Mutations in a minibinder against small ribosomal subunit protein uS4

A surface rich in arginine and lysine poses a mixed chemical problem, because each charged tip can pair with an acid while the hydrocarbon stem beneath it can pack against nonpolar groups. The site considered here, on small ribosomal subunit protein uS4 from Candidatus Parvarchaeota, sets such residues among acidic, small and hydrophobic ones, mostly on helices. All structures and outcomes described here come from computational prediction, and none has been measured.

Target sequence, which may be one domain of the protein: MGTSKRQTNKFKSPTKIWDKSRIDRDRILRKRYGFKNKKELWKEESFLRNIRKRARDIIASKATNTEAEGEKTFIETLNKLGLVGKDATEDNVLELGIENILERRLQTIVFKKKLARSINEARQMITHSHIALGDKVVSAPSMLVNREDEEKVNYAPNSPFKSEAHPIRANKEENKG

Starting binder, 66 residues: NEEIEKTLEKIIKIFEKYEKELDRLLEILEKSDDENAGKIEKIVDKLLIIFKIMKKLARKIIKALQ

Structure prediction before any mutation:
Amino acid sequence: MGTSKRQTNKFKSPTKIWDKSRIDRDRILRKRYGFKNKKELWKEESFLRNIRKRARDIIASKATNTEAEGEKTFIETLNKLGLVGKDATEDNVLELGIENILERRLQTIVFKKKLARSINEARQMITHSHIALGDKVVSAPSMLVNREDEEKVNYAPNSPFKSEAHPIRANKEENKG
Amino acid sequence: NEEIEKTLEKIIKIFEKYEKELDRLLEILEKSDDENAGKIEKIVDKLLIIFKIMKKLARKIIKALQ
């Protein structure tokens, strides 16, 4: 039996550990962002893949002096969604991760603005028509919120949650530390 | 010119096959917790851009022959 010497071996990641970490990632994202199922997460991942693919096409078009569909409005559209800055380039789009997309969901914004006590409660409020953009009631938790609309996210005009005496709003100040 | 055009079309289809495999690799990397996954993603992005450039140039040549 010959001795096999591994000359430049790196650490081998055990297959079981690598697989477990990937499953745990999806669970962490589902818990953090309040998805009902994996299909919802896969939809957001597909959106990210499509905009990255579009960015690569535009980069290639600029390198070859050819036109790409929607090249002039691509960055503007993503800036309106709050995903990139006004002066961003397509290379900045390639740096986007799934969390960047998930942070723009109405469900996430309702939770982070402390209109709800949990991400799951935020989803329930939206589906039961308790959340509005200004005066317009919105009921899609997965809606991506434009930068200009983000400040308009609040309780719907006729929602009982609008009262400062409501248990959800009262708890915001008293749950310090 | 016709044979050149047909050969370039074959080459474009080969580039499309490589792009499909690289897209699949990106999907695997998106779900990976490996600390190097981000670096590998950036390299794959560059490879995909290179293949798109080569396809666009091949199409320019075909168009010039027509």

In the starting design, which is the first lead, binder helix 1 pairs Asp23 with target Arg56, Glu27 and Glu30 with target Arg49, and Lys31 with target Glu45. The following loop rests on target Trp18 and Ser21. On binder helix 2, Asp45 forms salt bridges with target Arg52 and Arg56, while Leu48, Ile49, Lys52, Ile53, Lys56, Leu57 and Lys60 run along the target from Arg56 to Thr66. Each candidate is made from the current lead and compared with it.

Candidate 1. The helix 2 mutation p.Lys56Tyr leaves predicted affinity about the same and is not kept. The lysine pairs with target Asp57, hydrogen-bonds to Ser61 and lies against Ala60 and Thr64, whereas the tyrosine rests on target Thr64 and Thr66. Binder Lys52 takes over the salt bridge to target Asp57, which may help offset the lost polar contacts.

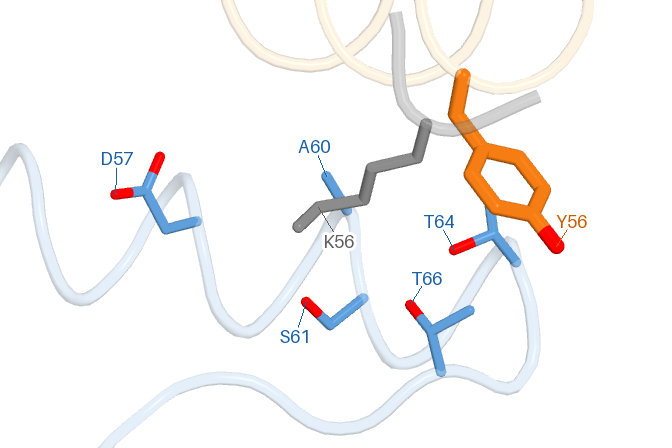
The p.Lys56Tyr site with target Asp57, Ala60, Ser61, Thr64 and Thr66; in the close-ups the old side chain is gray, the new one orange and the target residues blue. In every panel, a dashed line is a polar contact in that particular model; some don't hold up in repeat predictions, and the text doesn't count them.

Candidate 2. With p.Leu48Phe, also on helix 2, the modelled interface deteriorates, and the lead stands. Both side chains lie against target Arg56, and binder Glu41 gains a salt bridge to target Arg52. The contacts do not explain the decline, although a rigid ring may fit less easily beside the arginine.

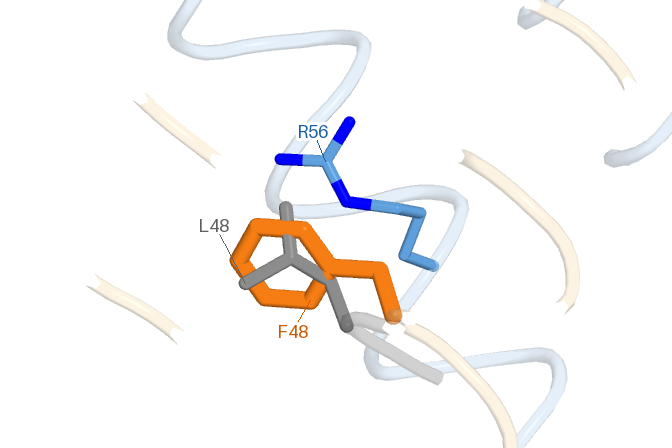
The p.Leu48Phe site beside target Arg56.

Candidate 3. The loop mutation p.Asp34Ala is predicted to be harmless but brings no gain, so it is set aside. The aspartate only grazes target Trp18 and the alanine has no lasting target contact, suggesting that this side chain contributes little.

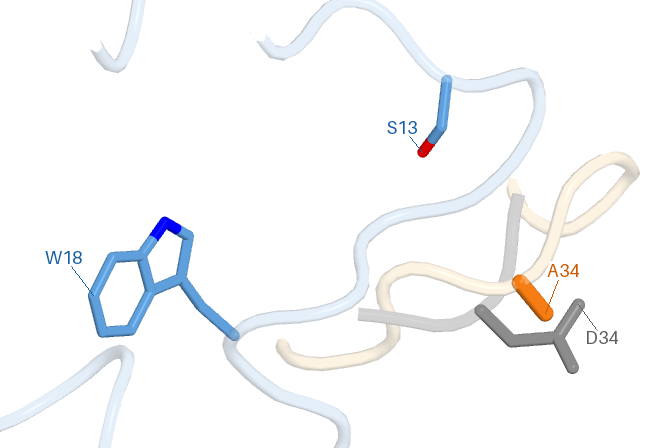
The p.Asp34Ala site with target Ser13 and Trp18.

Candidate 4. After p.Ile49Met on helix 2, predicted affinity falls sharply, and the isoleucine stays. In the lead it sits against target Arg56 and Ile59, but with methionine the binder cannot be placed reliably on the target. Since both residues are hydrophobic, the compact, branched shape of isoleucine probably matters.

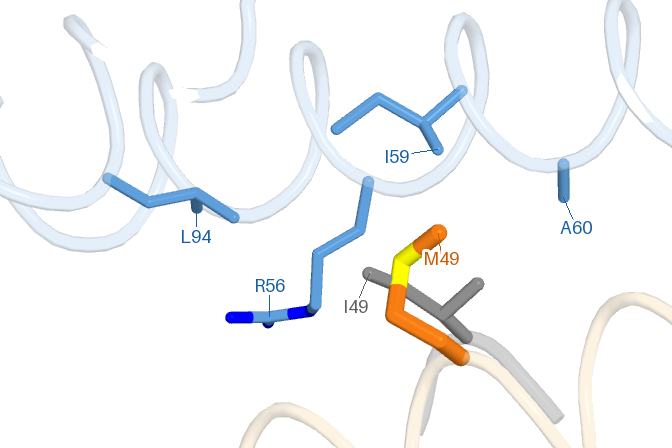
The p.Ile49Met site among target Arg56, Ile59, Ala60 and Leu94.

Candidate 5. Under p.Leu48Ile, predicted affinity holds steady and the lead is unchanged. Isoleucine preserves the packing against target Arg56. Taken with the phenylalanine result, this suggests that binder position 48 accepts an aliphatic side chain of leucine's size with either branching pattern.

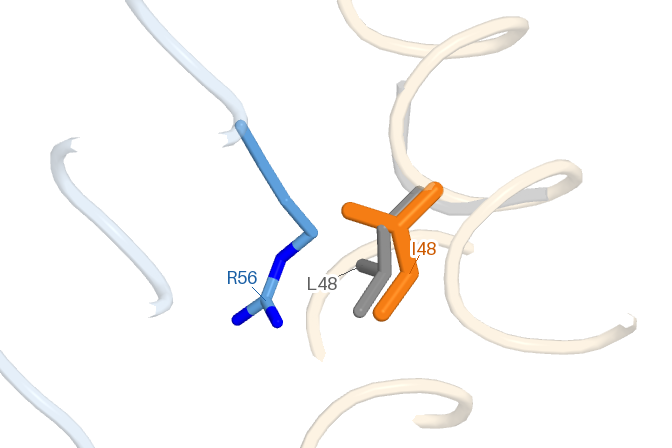
The p.Leu48Ile site beside target Arg56.

Candidate 6. The p.Ile49Val candidate is expected to be a weaker binder and is dropped. Valine still reaches target Arg56 and Ile59, so the partners are the same. It keeps the branching of isoleucine with one carbon fewer, and probably fills the space less completely.

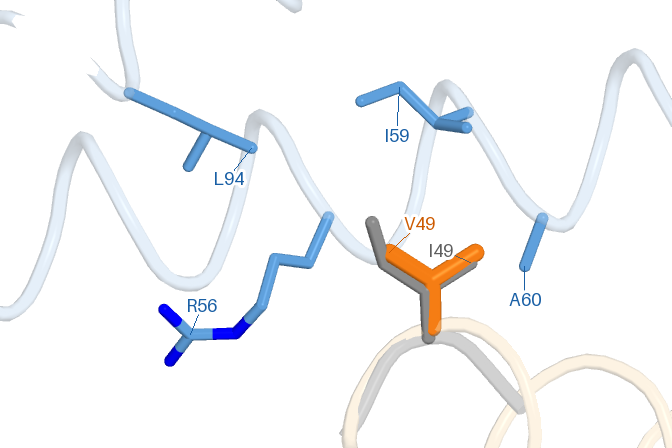
The p.Ile49Val site among target Arg56, Ile59, Ala60 and Leu94.

Candidate 7. With p.Ile49Gln, predicted affinity is far lower, and the lead is retained. No dependable model of the complex emerges. A plausible reason is that a flexible chain ending in an amide, which is costly to remove from water, cannot replace the isoleucine's packing against target Arg56 and Ile59.

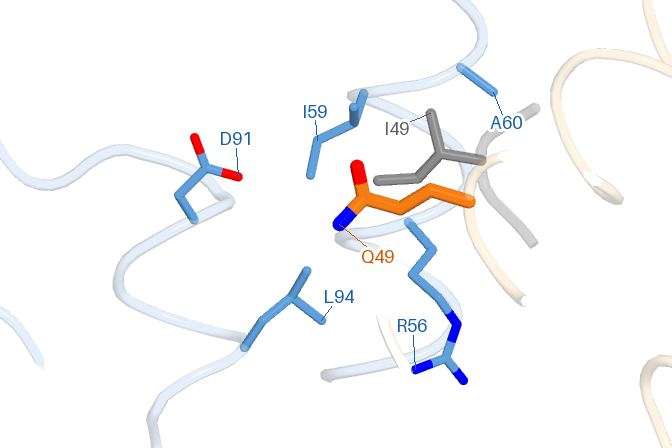
The p.Ile49Gln site with target Arg56, Ile59, Ala60, Asp91 and Leu94.

Candidate 8. One turn along helix 2, p.Ile53Tyr is predicted to be harmful and is not adopted. Isoleucine covers target Ala60, Ala63 and Thr64, while tyrosine keeps the latter two and loses Ala60. Such small residues let a helix approach closely, and the aromatic ring may be too bulky to settle against them.

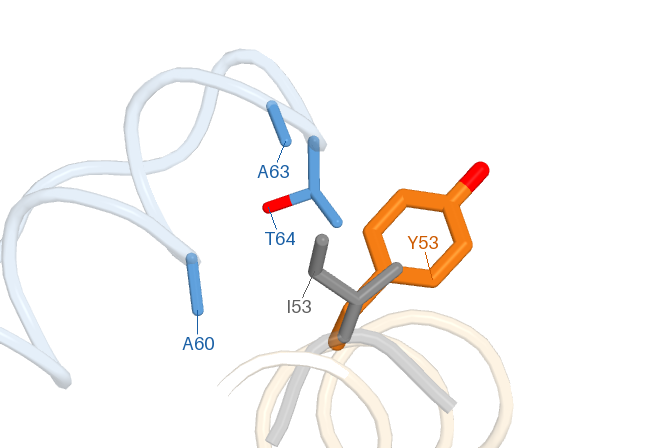
The p.Ile53Tyr site with target Ala60, Ala63 and Thr64.

Candidate 9. For p.Glu27Ala + p.Leu48Phe + p.Lys56Tyr, spanning both helices, the modelled interface deteriorates, and none is kept. Alanine gives up the salt bridge and packing with target Arg49. The phenylalanine stays on target Arg56, and the tyrosine again leaves target Asp57 and Ser61 to lie on Thr64 and Thr66. Because p.Leu48Phe is unfavorable alone, the decline cannot be pinned on the loss of binder Glu27.

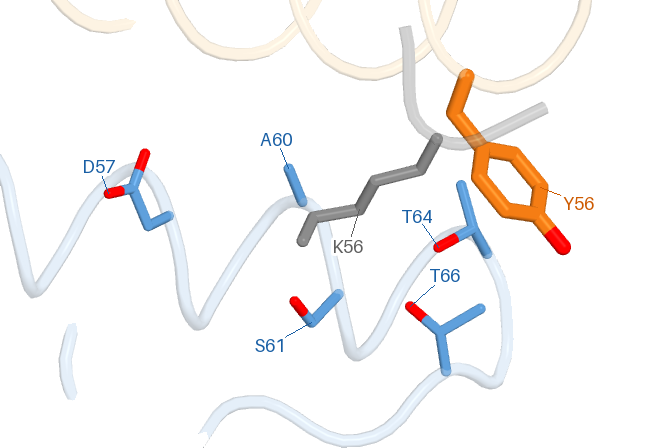
The p.Lys56Tyr site in this combination, with target Asp57, Ala60, Ser61, Thr64 and Thr66.

Candidate 10. On helix 1, p.Leu26Met makes no appreciable difference to predicted affinity, so the lead stands. Leucine just brushes target Arg56, and methionine is similarly marginal near target Arg52 and Arg56. The position appears to lie at the rim of the interface.

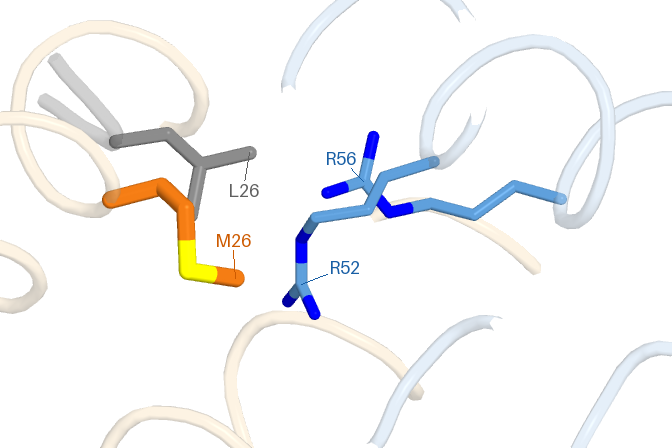
The p.Leu26Met site with target Arg52 and Arg56.

Candidate 11. The combination p.Ser32Trp + p.Asp45Met + p.Ile49Tyr is expected to be a much weaker binder and is discarded. It replaces the loop serine on target Trp18, the aspartate that bridges target Arg52 and Arg56, and the isoleucine against target Arg56 and Ile59. The resulting complex is too uncertain to assign new contacts. The sensitivity of binder position 49 could be explanation enough, but the three effects are not separated.

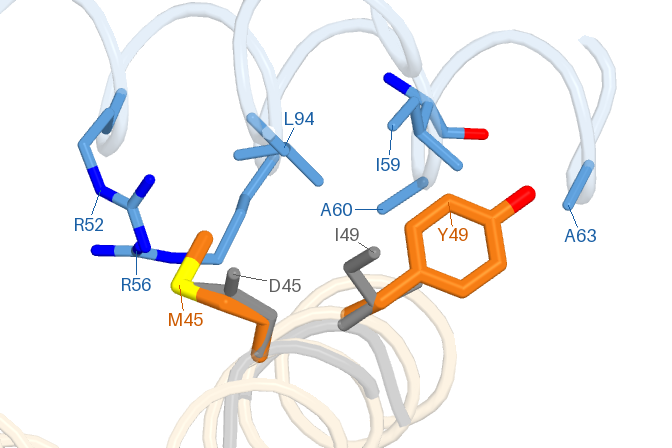
The p.Asp45Met and p.Ile49Tyr sites, with the candidate superimposed on the lead's pose, among target Arg52, Arg56, Ile59, Ala60, Ala63 and Leu94.

Candidate 12. The loop charge reversal p.Asp33Lys is predicted to be harmless, though it does not displace the lead. Aspartate rests on target Ser21, whereas lysine lies against target Arg25 and brings like charges together. The new packing and the repulsion may roughly cancel, or the position may simply be permissive.

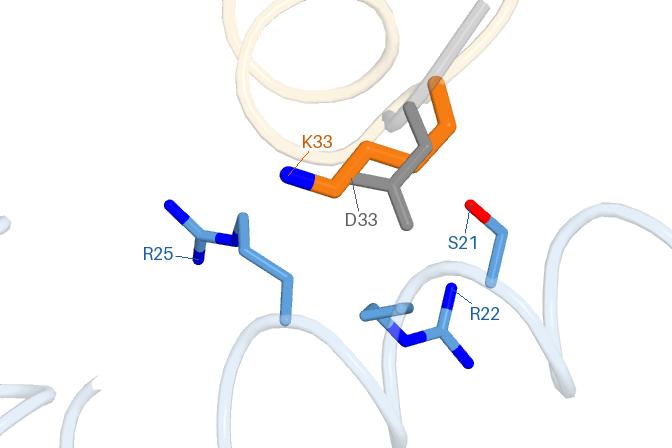
The p.Asp33Lys site with target Ser21, Arg22 and Arg25.

Candidate 13. With p.Glu30Gln + p.Lys31Arg + p.Asp33Thr, where helix 1 meets the loop, predicted affinity rises, and this candidate becomes the current lead. Binder Gln30 exchanges the salt bridge to target Arg49 for a hydrogen bond, bonds to the backbone of target Glu45, and uses its own backbone to engage target Arg25. Binder Arg31 keeps the salt bridge to target Glu45 and spreads over Arg22, Arg25 and Glu45, despite the nearby positive charges of target Arg22 and Arg49. Binder Thr33 hydrogen-bonds to target Ser21 and leans on Arg25. The broader network plausibly outweighs the lost charge pair, but no single mutation can be credited.

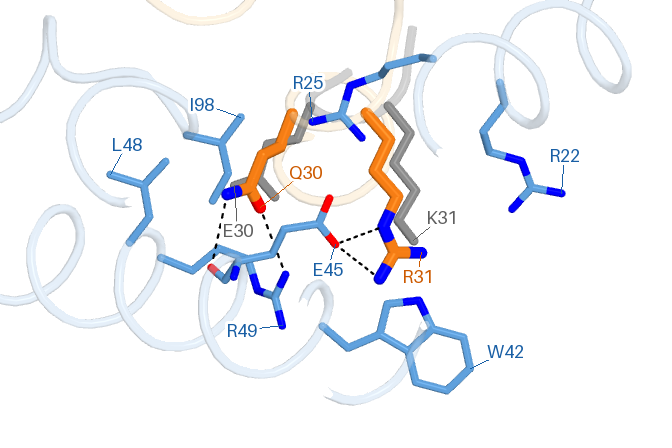
The p.Lys31Arg and p.Glu30Gln sites with target Arg22, Arg25, Trp42, Glu45, Leu48 and Arg49.

Candidate 14. Applied to the new lead, p.Gln30Lys lowers predicted affinity, so glutamine remains. The hydrogen bonds to target Arg25, Glu45 and Arg49 disappear, and the lysine only skims target Arg25 and Leu48. Binder Arg31 and Thr33 also lose packing. A positive charge among these arginines probably unsettles the local network.

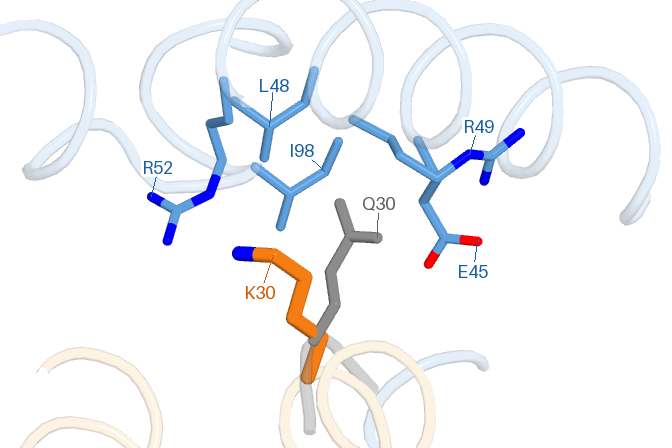
The p.Gln30Lys site with target Glu45, Leu48, Arg49, Arg52 and Ile98.

Candidate 15. Under p.Arg31Trp + p.Thr33Trp + p.Asp45Tyr, the modelled interface deteriorates severely, and the lead is kept. The binder has no trustworthy placement once aromatic rings replace the side chains that bond to target Glu45, Ser21, Arg52 and Arg56. Lost polar bonds and added bulk could both contribute. As in candidate 11, binder Asp45 is removed together with other residues, so its own importance is only suggested.

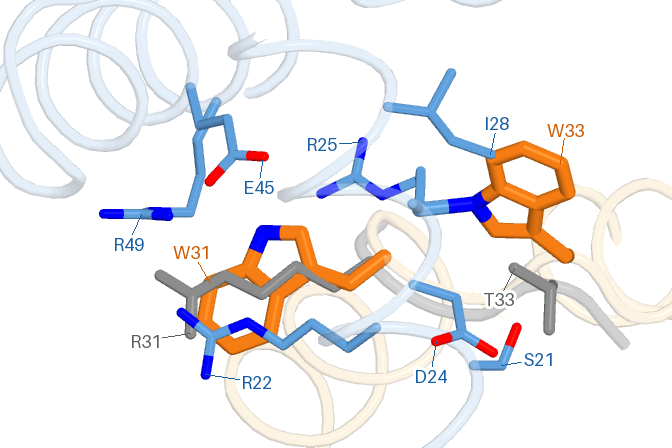
The p.Arg31Trp and p.Thr33Trp sites with target Ser21, Arg22, Asp24, Arg25, Ile28, Glu45 and Arg49.

Candidate 16. The set p.Glu27Tyr + p.Arg31Met + p.Leu48His is predicted to be harmful and is not carried forward. Each new side chain still touches the target, tyrosine at Arg49, methionine at Arg22 and Glu45, and histidine at Arg56. However, the salt bridges to target Arg49 and Glu45 are gone, and binder Gln30 loses its hydrogen bonds to target Arg25 and Arg49. Packing may be a poor substitute for these bonds, though the ring at binder position 48 could also be responsible.

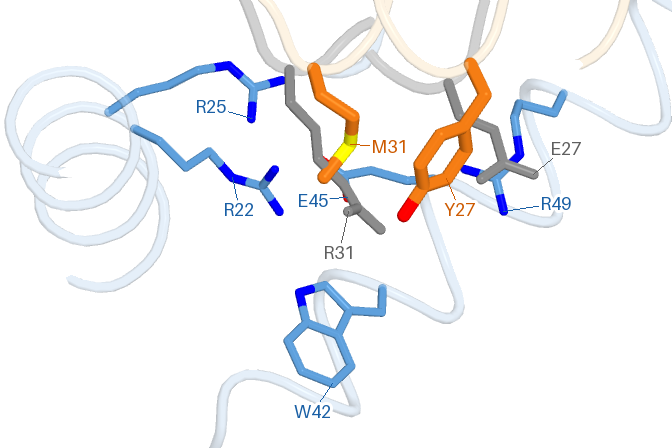
The p.Arg31Met and p.Glu27Tyr sites with target Arg22, Arg25, Trp42, Glu45 and Arg49.

Candidate 17. The helix 2 mutation p.Lys52Leu is predicted to be helpful and joins the current lead. Lysine pairs with target Asp57 and touches Ala60, whereas leucine lies against target Arg56 and Ala60. Elsewhere, binder Ile28 comes to rest on target Trp18. Leucine probably extends the nonpolar strip of binder Leu48, Ile49 and Ile53, and the lost salt bridge may cost little because binder Lys56 also pairs with target Asp57.

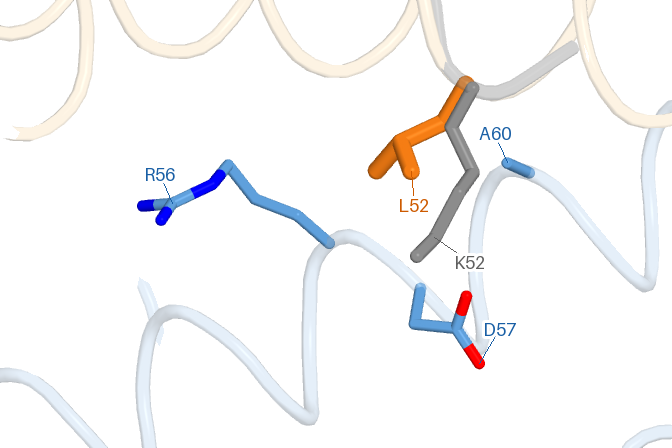
The p.Lys52Leu site with target Arg56, Asp57 and Ala60.

Candidate 18. With p.Glu41Met, earlier on helix 2, the modelled interface improves, and the mutation is kept. Glutamate forms a salt bridge with target Arg52, which methionine scarcely reaches. Binder Thr33 adds a backbone hydrogen bond to target Ser21, while binder Arg31 comes near the like charge of target Arg25. The contacts at the mutated position do not explain the gain, which may reflect a small change in how the binder sits.

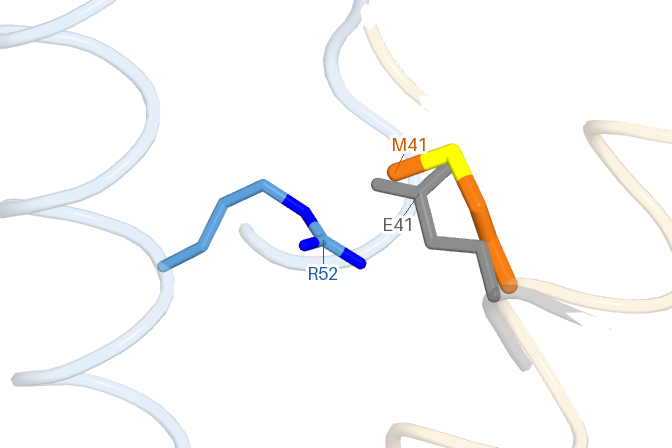
The p.Glu41Met site beside target Arg52.

Candidate 18 is the best design overall, carrying p.Glu30Gln + p.Lys31Arg + p.Asp33Thr + p.Glu41Met + p.Lys52Leu. Its predicted affinity is far higher than that of the starting design, and its interface is modelled with confidence.

Final binder sequence: NEEIEKTLEKIIKIFEKYEKELDRLLEILQRSTDENAGKIMKIVDKLLIIFLIMKKLARKIIKALQ

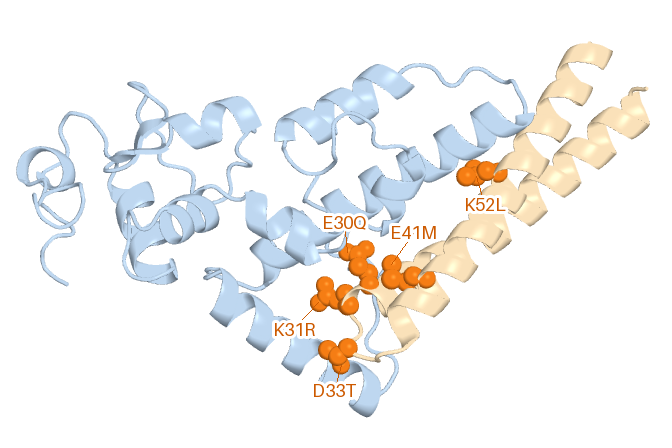
The whole final complex, with the target pale blue, the binder pale orange and the side chains that differ from the start shown as orange spheres.

Against this target, the predictions favor a closely fitted aliphatic strip on binder helix 2, laid over target Arg56, Ile59, Ala60, Ala63 and Thr64. Binder position 49 is the most demanding of those tested, preferring isoleucine to smaller, unbranched or polar replacements. Leucine or isoleucine suits binder position 48, leucine suits 52 and isoleucine suits 53, with aromatic rings disfavored at 48 and 53. Beside the strip, binder Asp45 pairs with target Arg52 and Arg56 and seems prudent to retain, although it is never mutated alone.

At the end of helix 1 and in the loop, the predictions favor binder Gln30, Arg31 and Thr33 as a polar group. In the final model they bond, respectively, to the backbone of target Glu45, to its carboxylate and to target Ser21. Lysine at binder position 30 is best avoided, as are combinations that replace several polar contacts with bulky nonpolar residues, whereas binder positions 26, 34 and 56 tolerate the single mutations tried. Although the site is basic, the predictions do not reward every charge pair: each accepted step gives up a salt bridge, including the change to methionine at binder position 41.